Side-chain changes in a nanobody against a fungal glutaredoxin domain

The starting design was a 116-residue nanobody set against a glutaredoxin domain-containing protein from Sordariomycetes. All complexes were modelled, so structures and binding outcomes alike are predictions, not measurements.

Target sequence: MAEISQKVQQIIDDNAVVVFSKSYCPYCRQTKKTLDDLNTVYELLELDQIRMFSSSSSEQVLTAAADGSDIQDALEVISGQRTVPNVYIKQKHIGGNSDVQSLKSAGKLQNLLKEAGAVKAAKL

Starting nanobody: QVQLQESGGGLVQAGGSLRLSCVASGRIDDNDAFVWFRQAPGKERKFVAAIDLTETTYAESVKGRFTISRDNAKNTVHLQMNSLKPEDTAVYYCHSLDDMRRAEYWGKGTQVTVSS

Predicted structure:
């Protein structure tokens, strides 16, 4: 538990934007689409796939010590939120899809992403 | 609190069809998402299909054969299962997700058995 929480916190600290996700979750897909449409660079952890398939270096850091449920338990301790999507921007807990969509609707999301340095340059 | 009750399972011959229903009761929002999972004996629970307001997704093994749909007036989610195969034999679970309340719920499951 303490070791998993430290690794999760390190992932949050090392990345401008982190999305803790499950690949089947419709809310997670909506969050990813919103960030993709804004050309966002984000670290993605698919918690339902961590022990079977890891697509990021952050997932690979966790695979030896934890499954997705262990990571959700750690996130609940760190952020107060166990559910996915669980989104961080510049080490700040943003929340779930409804919180991301609220920031977008308020016209604040793009600026937060730019201030975090998370917006890609023009696509090559 | 949300309660989920699945129905419509049973025994069917290969090539046949079944329609599963999941009735949700309690505090339900049109924006809630629903997922069908299944668990074969001795296997891990696997994703089958998901639906939010209007968008649907499917596991590759069921694409073209299964259709998830939603009747918001009745707080019911359906899984239409066509061209059933013995490999579809499993307990099917309804799962609901509420992003705003940060909550998730599971039904008790319904058995589907496909005989050759």
């Amino acid at each position: 538990m303490a070791e998993i929480s430290q690794k999760v916190q390190q992932i949050i600290d090392d990345n401008a934007v982190v999305v803790f996700s499950k690949s089947y979750c419709p809310y997670c897909r909506q969050t990813k689409k919103t960030l993709d449409d804004l050309n966002t660079v984000y670290e993605l952890l698919e918690l339902d796939q961590i022990r079977m398939f890891s697509s990021s270096s952050s997932e690979q850091v966790l695979t030896a010590a934890a499954d997705g449920s262990d990571i959700q338990d750690a996130l609940e301790v760190i952020s107060g939120q166990r559910t996915v999507p669980n989104v961080y921007i510049k080490q700040k807990h943003i929340g779930g899809n409804s919180d991301v969509q609220s920031l977008k609707s308020a016209g604040k999301l793009q600026n937060l992403l730019k201030e975090a340095g998370a917006v890609k340059a023009a696509k090559l | 609190q949300v309660q989920l009750q699945e129905s419509g399972g049973g025994l069917v011959q290969a090539g046949g069809s079944l329609r599963l229903s999941c009735v949700a009761s309690g505090r339900i929002d049109d924006n809630d998402a629903f997922v069908w999972f299944r668990q074969a004996p001795g296997k891990e629970r696997k994703f089958v299909a998901a639906i939010d307001l209007t968008e649907t997704t499917y596991a590759e093994s069921v694409k073209g054969r299964f259709t998830i749909s939603r009747d918001n007036a009745k707080n019911t989610v359906h899984l239409q299962m066509n061209s059933l195969k013995p490999e579809d034999t499993a307990v099917y679970y309804c799962h609901s997700l509420d992003d705003m309340r940060r909550a998730e719920y599971w039904g008790k499951g319904t058995q589907v058995t496909v005989s050759s």

Numbering is sequential along each chain, and residues belong to the binder unless marked as target. CDR1 and CDR2 gathered around target P26, Y27, R29 and Q30, all helical, while framework V35, F37 and F47 lay against target Y24. CDR3 also met target Y27 and reached target Q81 and T83 in a loop and target N97, S98 and D99 in another helix. Each candidate was made from, and compared with, the best design so far, called the reference.

The first candidate combined I51Y, D98K and R102W. I51 and D98 had only grazed the target, whereas R102 lay against target Q81 and T83 and formed a salt bridge with target D99. The predicted effect was strongly negative. No reliable pose emerged, and no single change could be blamed.

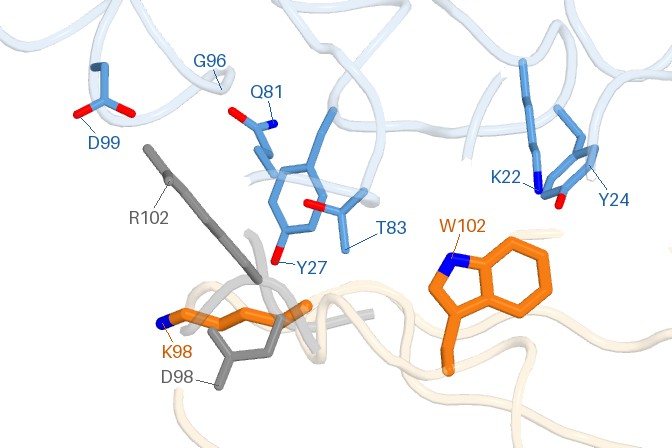
R102W and D98K overlaid on the reference pose near target Y27, Q81, T83 and D99, with old side chains gray, new ones orange and target residues blue. In every panel, a dashed line is a polar contact in that particular model; the discussion ignores those that don't recur across predictions.

R102Y changed the same salt-bridging arginine alone. The modelled interaction became stronger, and this candidate became the reference. Y102 kept the contact with target Q81 and hydrogen-bonded to target D99. Elsewhere, binder D99 gained contact with target G96, and E104 formed a salt bridge with target R82. A ring with a polar tip may have seated CDR3 better than flexible arginine did.

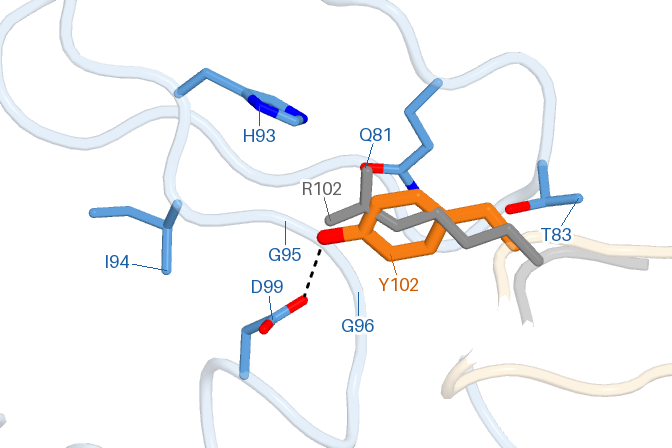
R102Y beside target Q81, T83, G96 and D99.

Next came D98Y, D99T and Y102V. D98 had no steady partner, but binder D99 touched target Y27, G96 and N97 and hydrogen-bonded to target N97 and S98, while Y102 engaged target Q81 and D99. The modelled interaction was much weaker, with no dependable pose. Disturbing two hydrogen-bonding residues at once was a plausible cause.

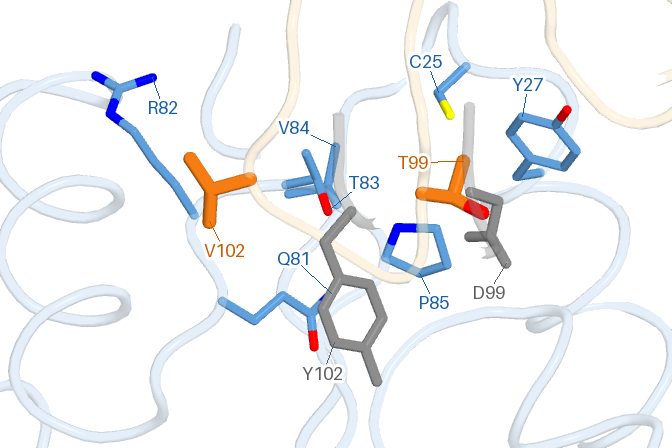
D99T and Y102V overlaid on the reference pose near target Y27, Q81 and T83.

Y102A removed the ring that touched target Q81 and the hydroxyl suited to target D99. Its predicted effect was large and negative. Alanine contacted target T83 instead, and binder D99 rearranged its contacts, losing target G96 and a hydrogen bond to target S98 while gaining one to target N97. Tyrosine thus appeared to help position the surrounding loop.

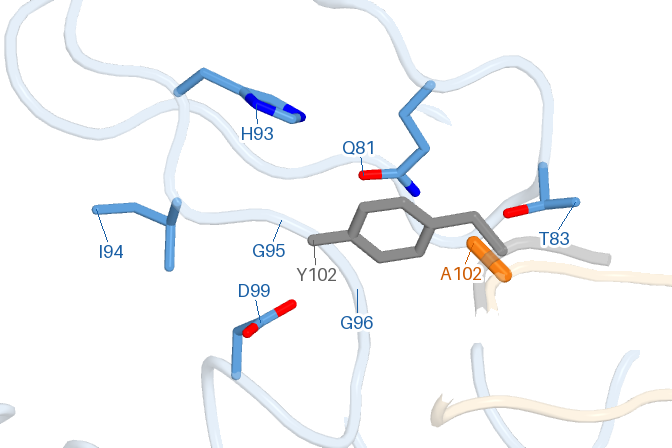
Y102A among target Q81, T83, G96 and D99.

A103H enlarged a CDR3 residue that only brushed target T83. The modelled interaction was essentially unchanged, and the reference stood. Histidine made the same marginal contact, suggesting a position at the edge of the site.

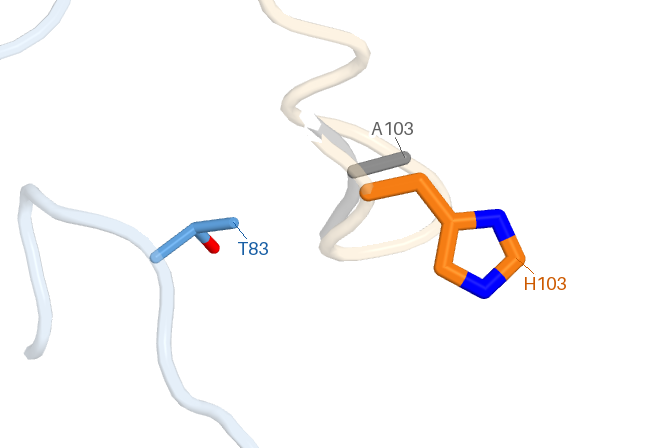
A103H next to target T83.

D32F, L97I and D99V were made together. D32 had skimmed target Y27, L97 had met it through both packing and a backbone hydrogen bond, and binder D99 had bonded to target N97 and S98. The predicted effect was sharply negative, and the pose was uncertain. Valine cannot make aspartate's side-chain hydrogen bonds, which may have contributed.

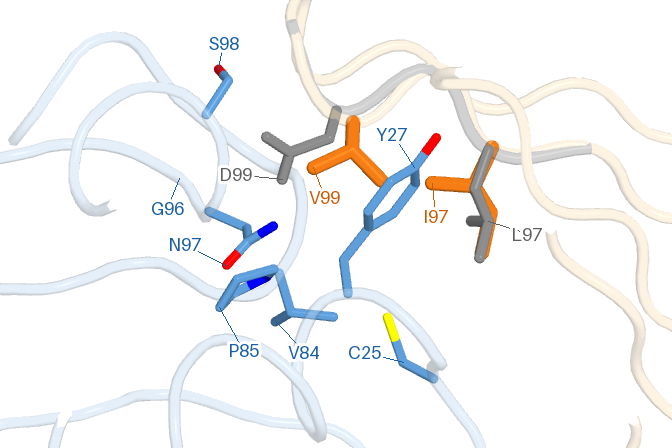
D99V and L97I overlaid on the reference pose near target Y27, N97 and S98.

Y102E put an acid where tyrosine had met target Q81 and D99. The modelled interaction weakened greatly, leaving no trustworthy pose. Loss of the ring and repulsion from target D99 were both likely factors.

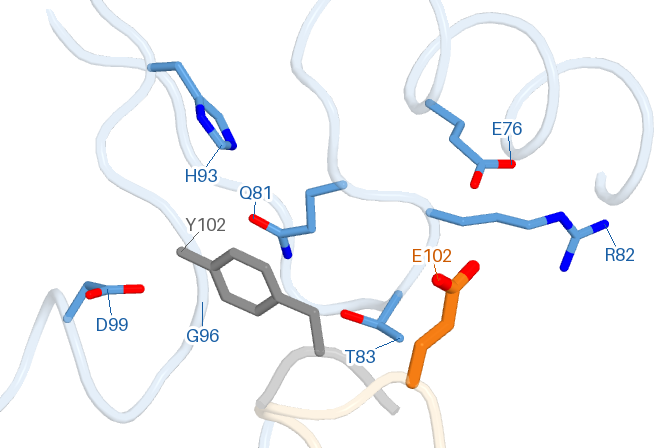
Y102E overlaid on the reference pose near target Q81, R82 and D99.

L97F made the leucine resting on target Y27 aromatic. The predicted effect was neutral, so leucine stayed. F97 spread across target C25, P26 and Y27, and V35 reached target P26. However, N31 and A33 lost their backbone hydrogen bonds to target Y27, and E104 lost its salt bridge. The gains and losses apparently cancelled.

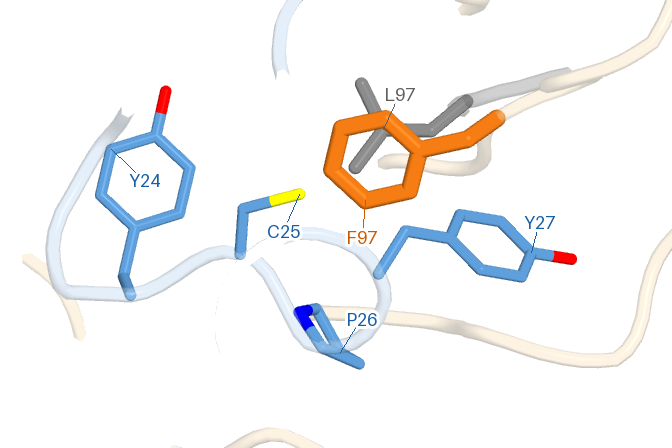
L97F against target Y24, C25, P26 and Y27.

Another candidate carried N31A, D98Y and A103G. The N31 backbone had bonded to target Y27, while D98 and A103 had little or no target contact. The modelled interaction became far weaker, and the binder could not be placed reliably. These sparse contacts did not explain so large a loss, although altered loop shape was a possibility.

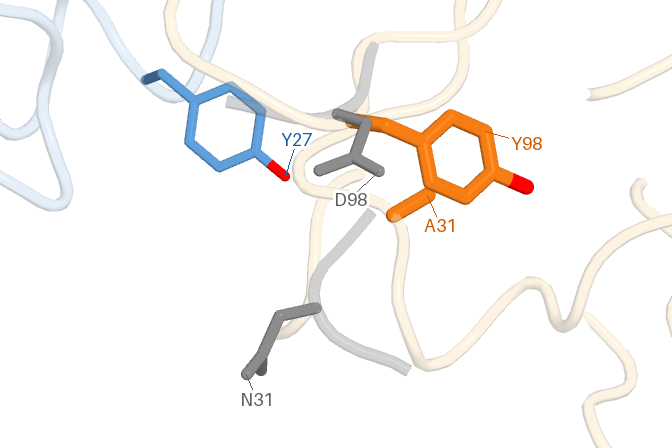
N31A and D98Y overlaid on the reference pose near target Y27.

In CDR2, D52L replaced an aspartate that touched target P26 and hydrogen-bonded to target Q30. The predicted effect was positive, and L52 joined Y102 in the reference. Leucine gave up the hydrogen bond but nestled against target P26, Y27 and Q30. The proline and tyrosine rings probably suited a nonpolar neighbour better than a charge, which is costly to remove from water.

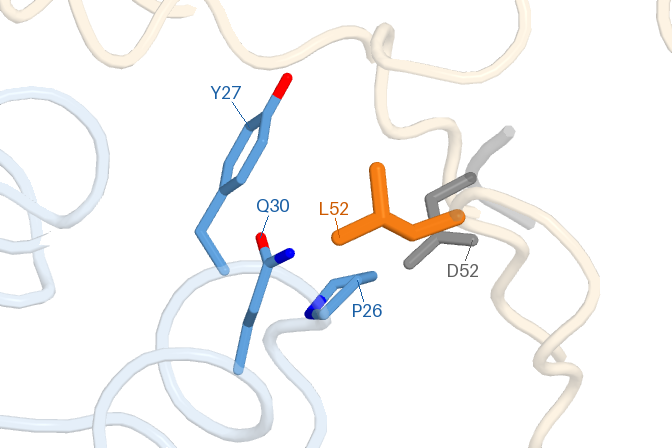
D52L beside target P26, Y27 and Q30.

A33R, D99L and M100Y followed as a set. A33 had sat against target P26 and Y27, binder D99 had bonded to target N97 and S98, and M100 had grazed target S98. A strongly negative effect was predicted, without a credible pose. Crowding at position 33 or lost hydrogen bonds at position 99 could each have been responsible.

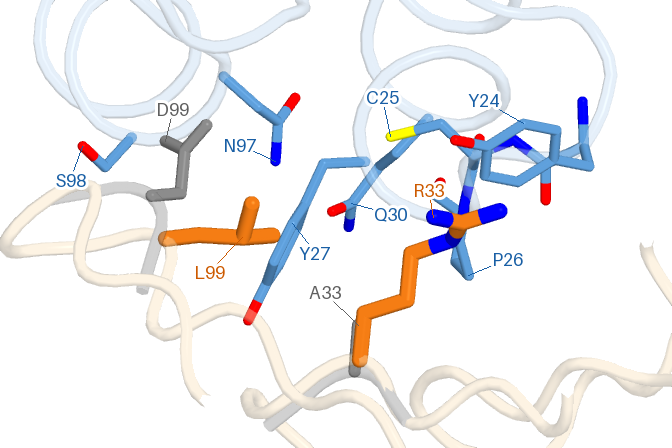
D99L and A33R overlaid on the reference pose near target P26, Y27, N97 and S98.

L97M exchanged the leucine on target Y27 for a more flexible side chain. The modelled interaction held level, and the change was not kept. Methionine, also nonpolar, covered the same ring and seemed to fill the same role.

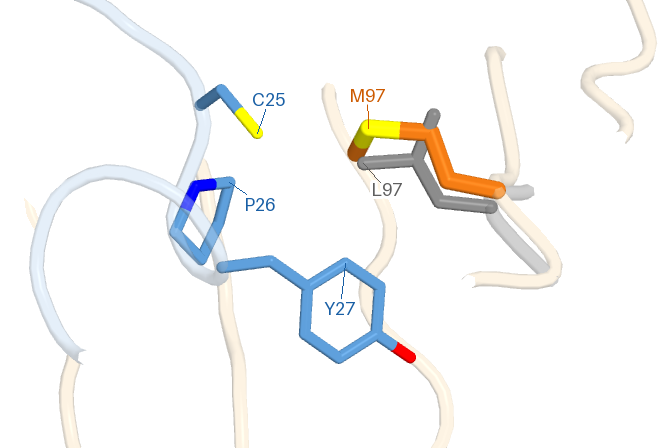
L97M near target C25, P26 and Y27.

I51L altered a CDR2 residue in faint contact with target P26. No appreciable effect was predicted, and isoleucine was retained. Leucine was equally peripheral, which probably explained the indifference.

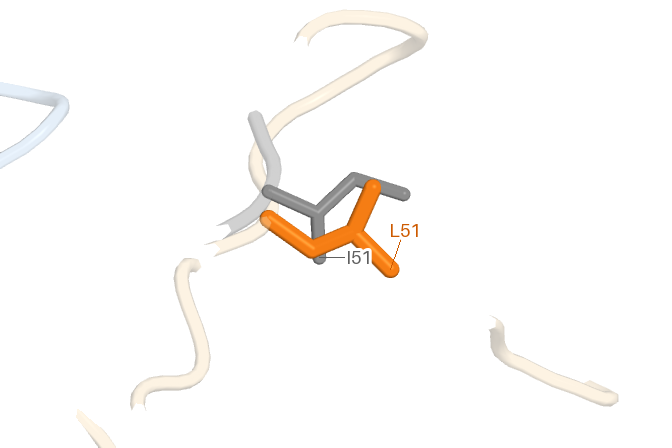
I51L, with no target residue close enough to be drawn.

I51L was then combined with L97E and Y102F, at positions that had respectively grazed target P26, rested on target Y27 and engaged target Q81 and D99. The modelled interaction got weaker. L51 stayed marginal, E97 only skirted target C25, Y27 and V84, and F102 lay against target Q81 and T83 without the hydrogen bond. Since I51L alone had been neutral, the new charge, the missing hydroxyl or both were the likelier causes.

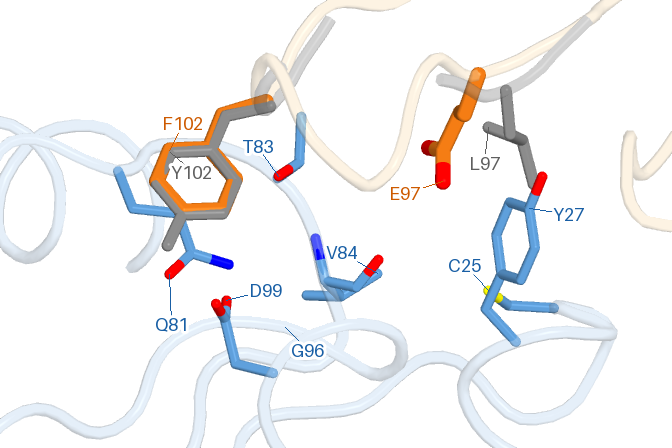
Y102F and L97E among target Y27, Q81, T83 and D99.

L97I, now on its own, moved the branch point of the side chain on target Y27. The predicted effect was negligible, and the reference remained. Isoleucine preserved that contact, suggesting that the earlier loss with D32F and D99V had not come from L97I alone.

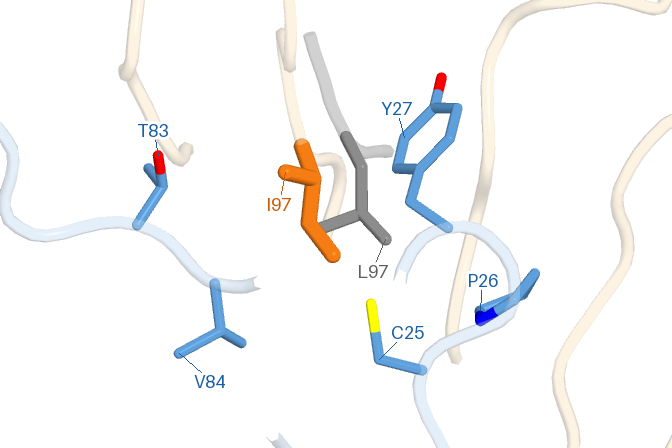
L97I near target C25, Y27 and V84.

L52M replaced the leucine lying across target P26, Y27 and Q30. The modelled interaction was about as strong as before, and leucine was kept. Methionine reached the same residues, consistent with a preference for nonpolar character over an exact shape.

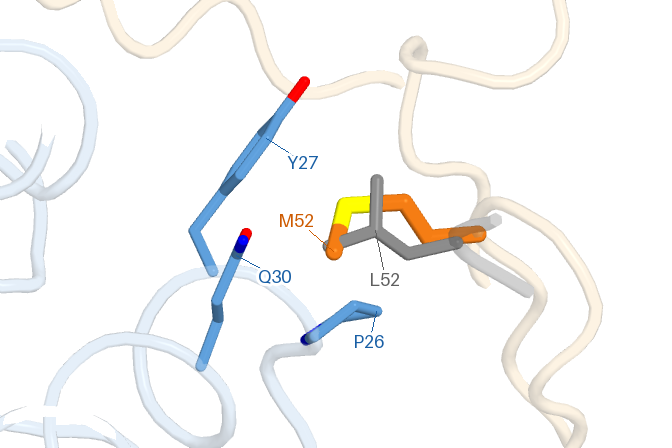
L52M against target P26, Y27 and Q30.

N31D, T57Y and M100A were introduced together. The N31 backbone had bonded to target Y27, T57 in CDR2 had touched target R29, and M100 had brushed target S98. The modelled interaction strengthened, and all three changes entered the reference. D31 kept the backbone bond, A100 remained marginal, and Y57 covered target P26 as well as R29. L97 regained a backbone hydrogen bond to target Y27, while L52 lost contact with target Q30 and E55 lost a salt bridge with target R29. The broader reach of tyrosine offered one explanation, but no change was tested separately.

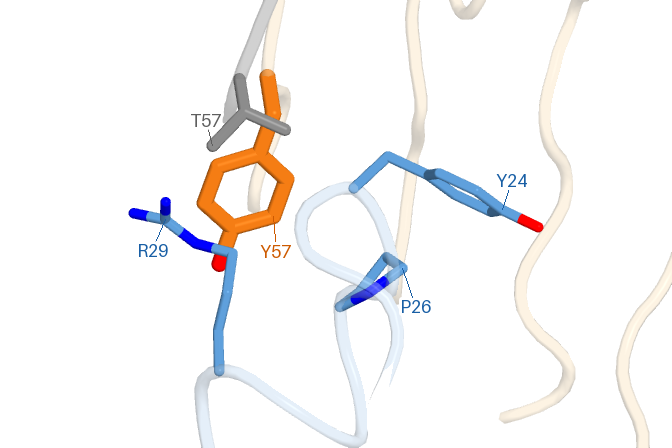
T57Y beside target Y24, P26 and R29.

D30K reversed the charge of a CDR1 residue with no lasting target contact. The predicted effect was neutral, and the change was dropped. Lysine found no steady partner either, presumably because the position lay outside the interface.

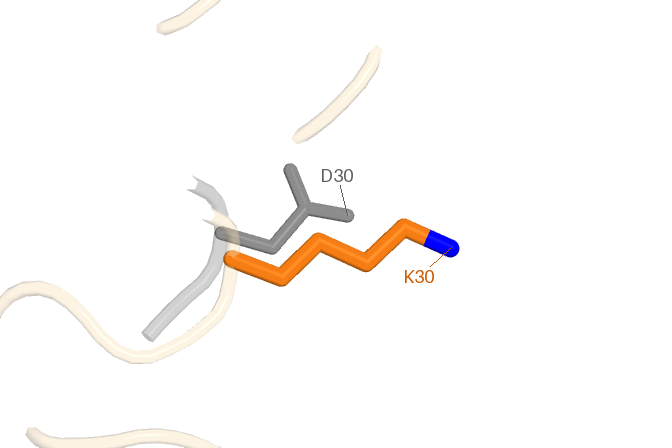
D30K, with no target residue near enough to be shown.

The best design overall carried N31D, D52L, T57Y, M100A and R102Y. Its modelled interaction was much stronger than that of the starting design, and its interface was predicted with confidence.

Final nanobody: QVQLQESGGGLVQAGGSLRLSCVASGRIDDDDAFVWFRQAPGKERKFVAAILLTETYYAESVKGRFTISRDNAKNTVHLQMNSLKPEDTAVYYCHSLDDARYAEYWGKGTQVTVSS

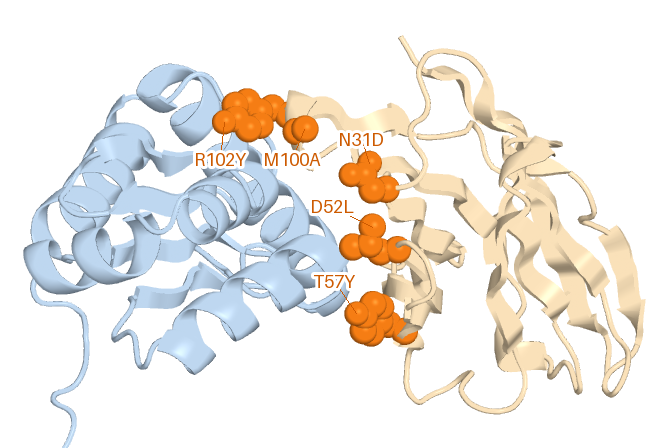
The whole final complex, with the target pale blue, the binder pale orange and side chains that differ from the start as orange spheres.

The predictions favored a binder that surrounds target P26 and Y27 with nonpolar side chains: alanines at 33 and 50, leucine or methionine at 52, and leucine, isoleucine or methionine at 97, where phenylalanine brought no net gain. Backbone hydrogen bonds from positions 31, 33 and 97 also held target Y27, while F37 and F47 covered target Y24. Tyrosine at 57, adopted as part of a group, spanned target P26 and R29.

On the more polar side of the site, the predictions favored aspartate at binder position 99 to hydrogen-bond with target N97 and S98, and tyrosine at 102 to link target Q81 and D99, with E104 pairing with target R82. They argued most directly against alanine or glutamate at 102. Replacing binder D99 or D98, placing arginine at 33 or putting an acid at 97 also accompanied weaker modelled interactions, although only in combination with other changes. The single changes tried at peripheral positions 30, 51 and 103 made little predicted difference.